# Designing a minibinder against a putative signal transducing protein from Gillisia

The target was a putative signal transducing protein from Gillisia, or possibly one domain of it.

Target sequence: MNFITVFSTPNSFQIAIIRNLFDMEGIAYRIFDDVMNSAAGIAGLGNHGVRVQVSEDDYIKARYIIDKAEF

Starting binder sequence: SEAEEEFRRLLKIQKRFIQKFIKLIKKLRNAGVFDEEDAEEFLRILDEISNLIREFRKTRDPKILEKIESKLDELADIIRRLEEKYEEAN

Predicted starting complex, target first:
Amino acid sequence: MNFITVFSTPNSFQIAIIRNLFDMEGIAYRIFDDVMNSAAGIAGLGNHGVRVQVSEDDYIKARYIIDKAEF
Amino acid sequence: SEAEEEFRRLLKIQKRFIQKFIKLIKKLRNAGVFDEEDAEEFLRILDEISNLIREFRKTRDPKILEKIESKLDELADIIRRLEEKYEEAN
């Protein structure tokens, strides 16, 4: 099962919402906080942040859910 | 089944609350009255609901749906409080 990045954001509110939306749809996901980028950017860093991954099979559905959220 | 229909009904309500929350947070930030603690409580309750959703899918126990509905009532209260804060500032 290949997991690929569907969304990336430094905004923890968005991550929590995405996790819940994916749980509602039964989409399996993985959350990665890039430690190297986090160390370099701990002081309020721009576009590093957390990556959300889903399976290739769920990518289109996951992308649609993220787009409909209208962050 | 009746439990599955109720589950889908509760998920639709939850999605509506999430959509309201996203819009309301933007309004509060633009008005300069955003309270991070209320937003954090909303998100914590969402996480609790996520756990209940996963539990319902495993067990199909209708008592879990009662717990989800109770948590949605808590979300509704938070939304009302945030809406009142926005109205008072504008």
């Amino acid at each position: 099962m290949n997991f690929i990045t569907v969304f990336s954001t430094p905004n923890s509110f968005q991550i929590a919402i995405i996790r819940n939306l994916f749980d509602m749809e039964g989409i399996a996901y993985r959350i990665f906080d890039d430690v190297m980028n986090s160390a370099a950017g701990i002081a309020g860093l721009g576009n590093h942040g957390v990556r959300v991954q889903v399976s290739e099979d769920d990518y289109i559905k996951a992308r649609y859910i993220i787009d409909k959220a209208e962050f | 089944s009746e439990a599955e229909e109720e589950f889908r009904r509760l998920l639709k309500i939850q999605k509506r609350f999430i959509q309201k929350f996203i819009k309301l947070i933007k309004k509060l930030r633009n008005a300069g009255v955003f309270d991070e603690e209320d937003a954090e409580e909303f998100l914590r309750i969402l996480d609790e609901i996520s756990n209940l959703i996963r539990e319902f899918r495993k067990t199909r126990d209708p008592k879990i749906l009662e717990k989800i509905e109770s948590k949605l009532d808590e979300l509704a209260d938070i939304i009302r409080r945030l809406e009142e804060k926005y109205e008072e500032a504008n």

All the structures and binding effects described here were predicted by computer, and none was measured.

## Helix 2 and the target surface from F13 to M24

The first mutant was S50Q. The binder's S50, on helix 2, hydrogen-bonded to target N20 and D23 and rested against D23. Here was the deal: it was predicted to bind far worse. No reliable bound arrangement emerged, so I can only infer that glutamine was too long for a close polar fit that suited serine.

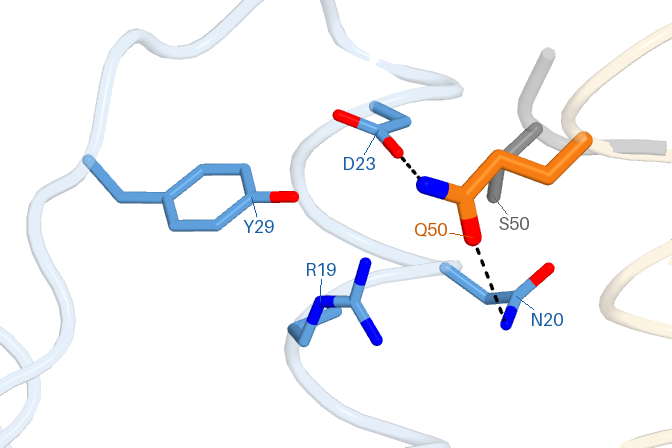
S50Q beside target R19, N20, D23 and Y29, with the old side chain gray, the new one orange and target residues blue. Dashes in these pictures mark polar contacts in a single prediction; the description keeps to bonds found in a majority of the models.

A39I enlarged a helix 2 alanine that lay against target F13. Set against the parent sequence, its modelled binding was about the same, so it was not kept. Isoleucine still met F13, but binder L43 lost contact with target I17, which may have offset any gain.

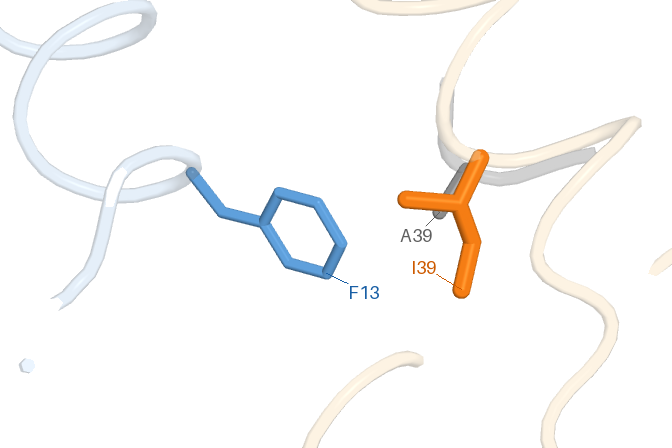
A39I next to target F13.

D47E lengthened a helix 2 aspartate that only grazed target R19. The predicted effect was that binding got neither stronger nor weaker, and D47 stayed. Glutamate did form a salt bridge with R19, but such pairs often earn little, since both charges give up favorable interactions with water.

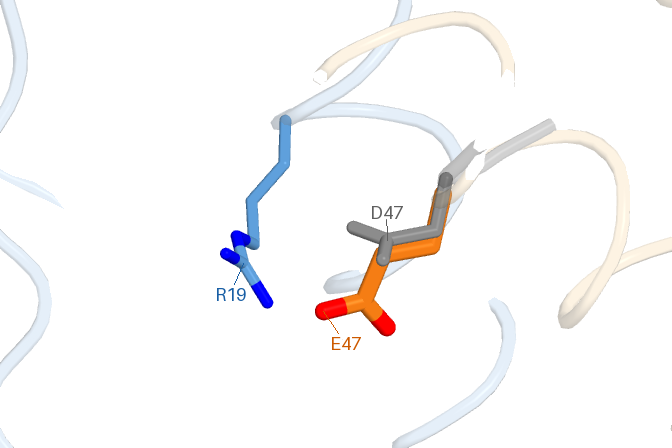
D47E with target R19.

The next mutant combined A39V, I53Y and R57K on helix 2. A39 touched target F13, I53 touched target M24, and R57 hydrogen-bonded to the target backbone at D23 and M24. The story here was much worse predicted binding. The complex could not be placed with confidence. Tyrosine may have crowded M24, or lysine may have failed to replace arginine's hydrogen bonds, but the mutations were not separated.

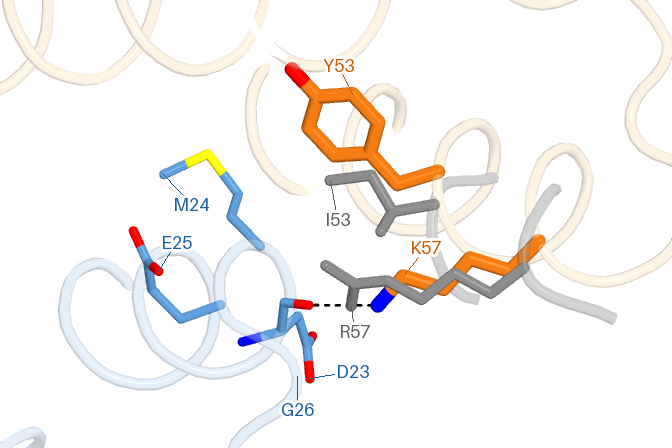
R57K and I53Y near target D23, M24, E25 and G26.

L43V shortened a helix 2 leucine that contacted target F13, A16 and I17. Compared with the parent sequence, its computed binding was superior, and it was carried forward. Valine kept F13 and A16 while letting go of I17. Perhaps the smaller side chain let the helix settle more comfortably, though the contacts alone did not explain the gain.

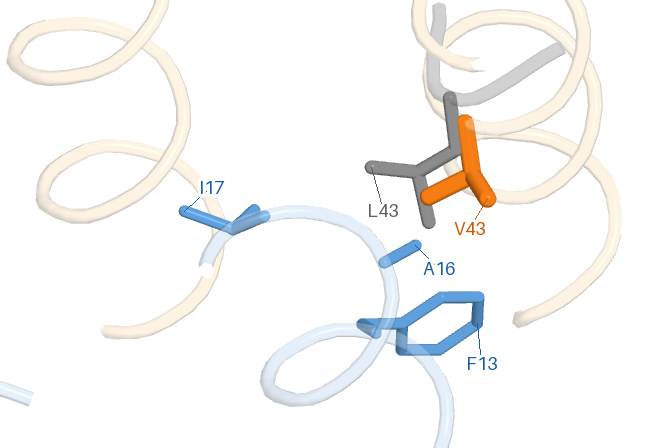
L43V among target F13, A16 and I17.

## The hydrophobic surface around target F13, I17 and L21

I22V trimmed a helix 1 isoleucine nestled against target I17, A69 and F71. The expected effect was weaker binding, so I22 stayed. Valine reached only F71, suggesting that isoleucine's extra carbon was needed to span this patch.

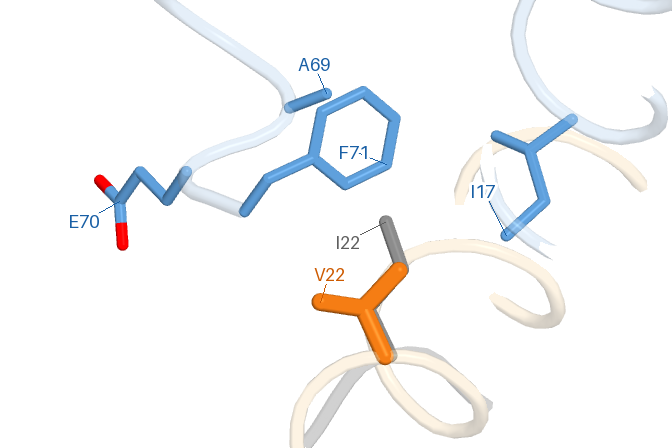
I22V with target I17, A69, E70 and F71.

L46N replaced a helix 2 leucine that leaned on target I17 and N20 and made a backbone hydrogen bond to N20. The upshot was that it bound worse in the prediction. Asparagine preserved the N20 interactions but lost I17, probably because a polar amide is a poor partner for a hydrocarbon side chain.

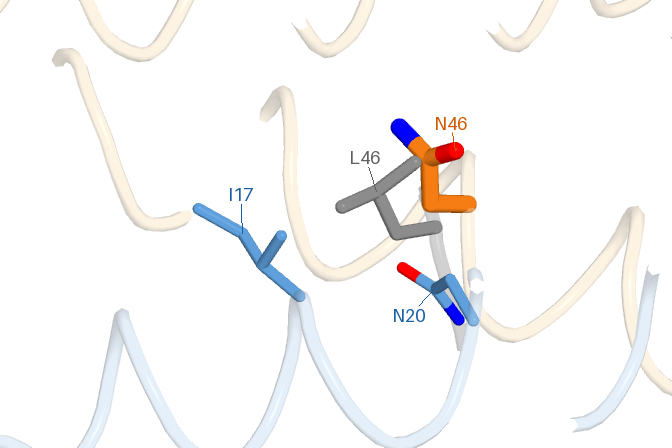
L46N beside target I17 and N20.

E5R, K15L and I25M came together on helix 1. In the parent sequence, K15 just brushed target M24, while E5 and I25 had no consistent target contact. Against that parent, predicted binding came out superior, and all three mutations were kept. L15 lightly touched target L21 and M24, while R5 and M25 remained off the interface. Leucine plausibly suited that greasy edge better than lysine, but no single mutation could be credited.

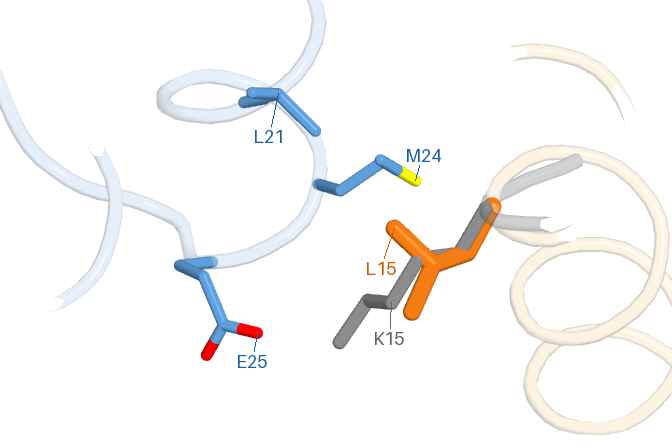
K15L near target L21, M24 and E25.

A39W put tryptophan in place of the binder alanine facing target F13. The computed effect was that binding got far weaker. Tryptophan still contacted F13, so the contacts gave no clear cause. Since isoleucine had been tolerated, my guess is that the site had some spare room, but too little for a rigid double ring.

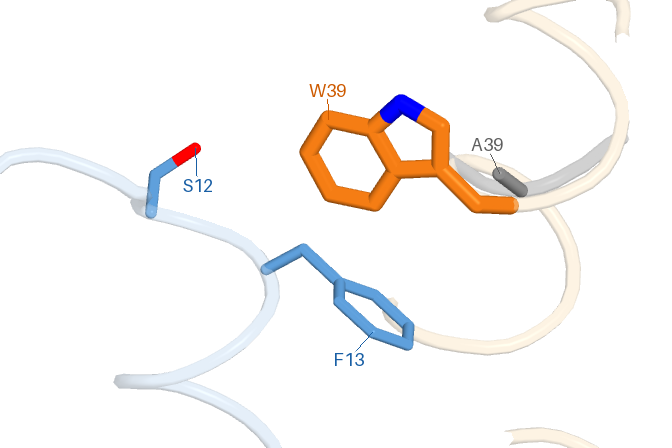
A39W with target S12 and F13.

I18T changed a helix 1 isoleucine that sat against target L21. Here the prediction was simple: it bound worse. Threonine only skimmed target I17, N20 and L21. Although branched like isoleucine, it is smaller and carries a hydroxyl, so it likely left this hydrophobic spot underfilled.

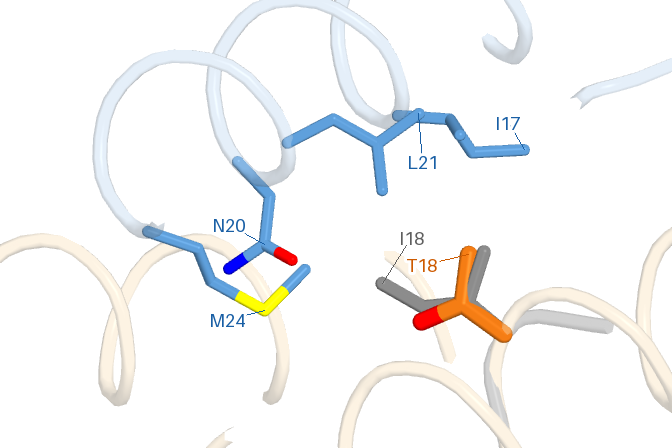
I18T among target I17, N20, L21 and M24.

## Around target N20, D23 and M24

Another mutant carried L11F, A39T and R57N. Binder L11, on helix 1, touched target M24, A39 touched target F13, and R57 held the target backbone at D23 and M24. Set beside the parent sequence, its modelled binding was far inferior. F11 contacted target M24 and E25, and T39 kept F13, but N57 merely grazed D23, and binder K26 no longer rested on target F71. Losing the arginine's hydrogen bonds was a plausible cause, although the other mutations may have contributed.

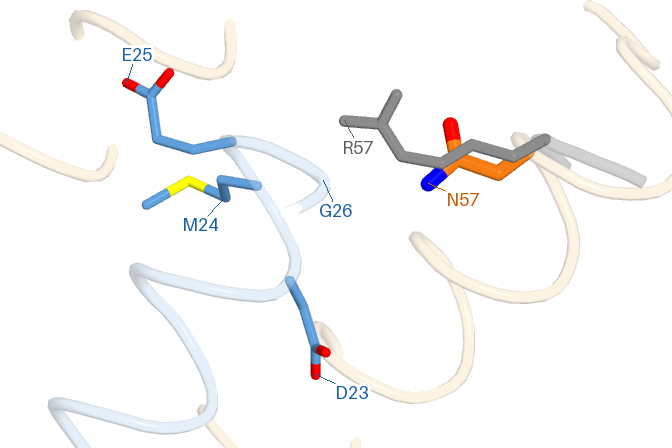
R57N near target D23, M24, E25 and G26.

R54S replaced the helix 2 arginine that formed a salt bridge with target D23. The predicted effect was that binding weakened. Serine made no lasting target contact, and binder I53 also lost touch with target M24. The long, positive side chain probably helped hold this stretch of helix against the target.

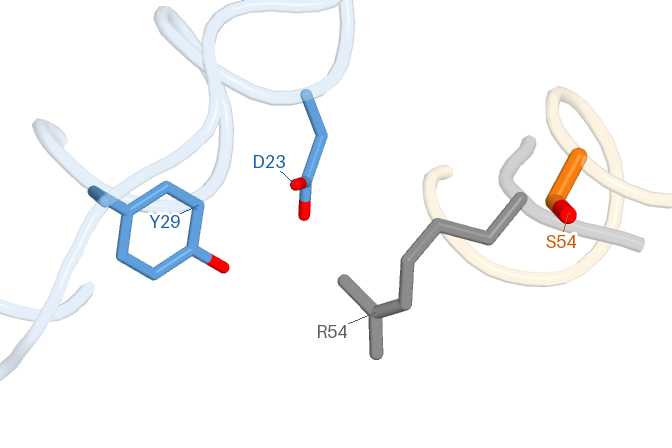
R54S with target D23 and Y29.

L15N, E40R and R57E were tried together. Binder L15 lightly touched target L21 and M24, E40 on helix 2 lay against target F13, and R57 bonded to the target backbone at D23 and M24. The deal with this mutant was far worse computed binding. N15 and R40 kept similar contacts, but E57 disengaged and binder I53 lost M24. Glutamate cannot donate hydrogen bonds to backbone carbonyls and may have been repelled by D23, though its share of the loss was not isolated.

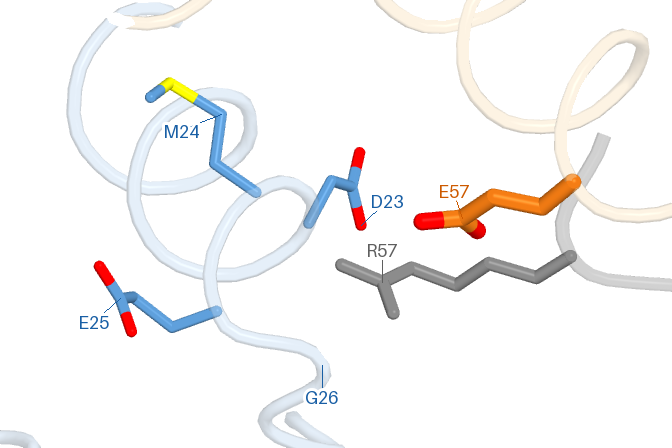
R57E beside target D23, M24, E25 and G26.

Q14N shortened a helix 1 glutamine that hydrogen-bonded to target N20 and touched target M24. Weighed against the parent sequence, its predicted binding was superior, and it became the new parent. Asparagine kept both interactions, and binder I18 gained contact with N20. The shorter amide may have drawn helix 1 closer while having less flexibility to lose on binding.

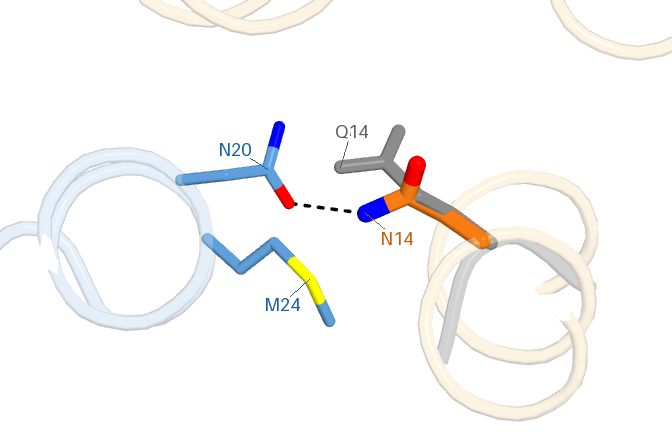
Q14N with target N20 and M24.

## The loop and helix 2, facing target F13 and N20

F34Y added a hydroxyl to a binder loop phenylalanine that only brushed target F13. Binding was expected to get neither stronger nor weaker, and F34 stayed. Tyrosine made the same glancing contact, so the hydroxyl apparently had little to do. Binder R54 also came near the like-charged target R19, without an evident net cost.

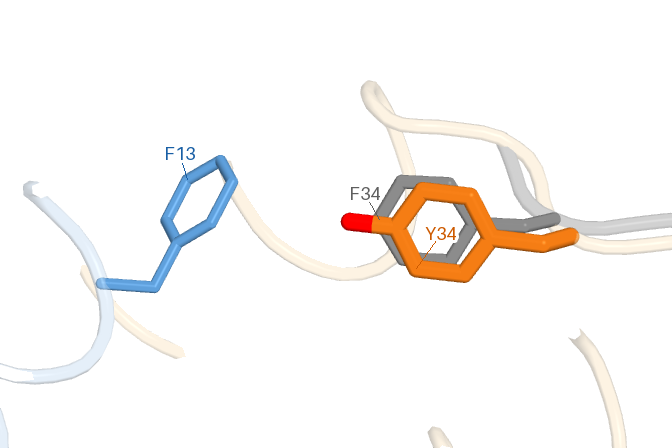
F34Y next to target F13.

I49V trimmed a helix 2 isoleucine at the fringe of target N20. The short version: it was predicted to bind about the same and was not adopted. Valine still grazed N20, suggesting that the extra carbon mattered little. Elsewhere, binder R54 approached target R19, and binder K26 lost its hydrogen bond to the backbone of target F71.

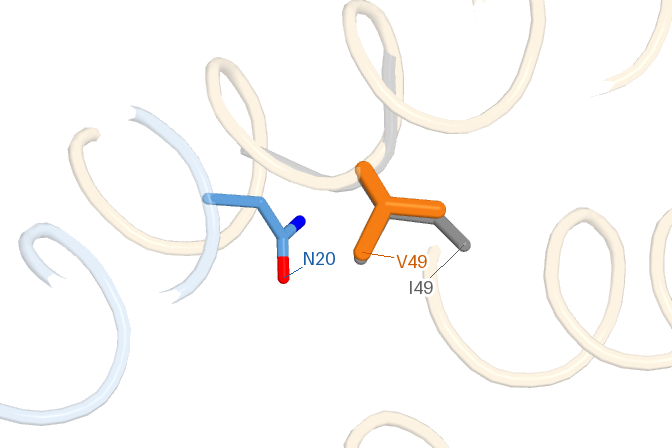
I49V beside target N20.

A39P, I45V and I64V formed the next mutant. A39 touched target F13, whereas I45 on helix 2 and I64 on helix 3 had no regular target contact. Next to the parent sequence, its modelled binding was indistinguishable, so the parent stood. Proline kept the F13 contact, binder F21 gained one and binder E40 lost its own, while R54 again neared target R19. Proline often disrupts helices but is easier to accept near their start, which may have applied here.

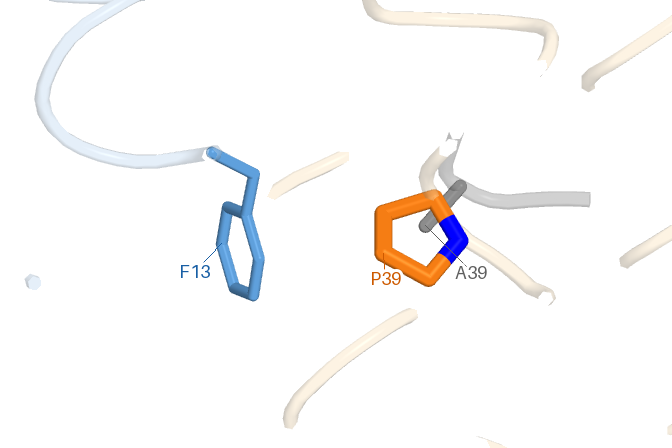
A39P with target F13.

V43I, L46A and S50H changed the middle of helix 2. V43 contacted target F13 and A16, L46 contacted target I17 and N20 with a backbone hydrogen bond to the latter, and S50 hydrogen-bonded to N20. The predicted effect was that binding got much weaker. No dependable bound structure was available to inspect. Losing leucine at 46 and enlarging 50 both echoed earlier unfavorable mutations, but the blame could not be apportioned.

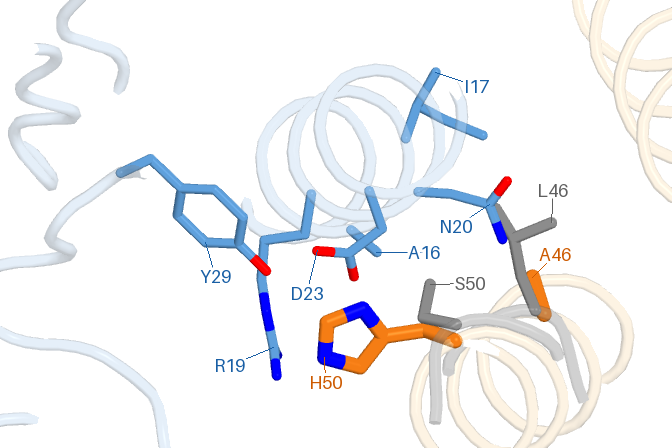
S50H and L46A near target A16, I17, R19, N20, D23 and Y29.

## What this target wants from a binder

The best design carried E5R, Q14N, K15L, I25M and L43V. It had a confidently modelled interface and was predicted to bind far better than the starting sequence.

Final binder sequence: SEAEREFRRLLKINLRFIQKFIKLMKKLRNAGVFDEEDAEEFVRILDEISNLIREFRKTRDPKILEKIESKLDELADIIRRLEEKYEEAN

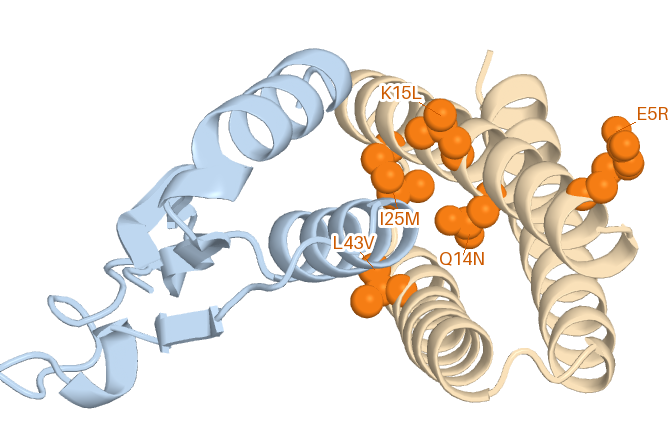
The whole final complex, with the target pale blue, the binder pale orange and side chains that differ from the start as orange spheres.

The predictions favored hydrophobic side chains of the right size. On the binder, that meant isoleucine at 18 against target L21, isoleucine at 22 against target I17, A69 and F71, leucine at 46 against target I17, and valine at 43 against target F13 and A16. Binder F21 also covered I17, while L11, L15 and I53 surrounded target M24, though none of these was tested alone.

Among polar contacts, they favored short hydrogen-bonding partners for target N20, namely asparagine at 14 and serine at 50, plus arginine at 54 for target D23. Binder K26 and R57 bonded to the target backbone. Every mutant that replaced R57 was predicted to be far worse, although each carried other mutations too.

They argued against enlarging S50, putting tryptophan at 39, shortening I22, making I18 or L46 polar, and giving up the R54 salt bridge. Conservative mutations at the lightly engaged positions 34, 47 and 49 made little predicted difference, even when one added a salt bridge.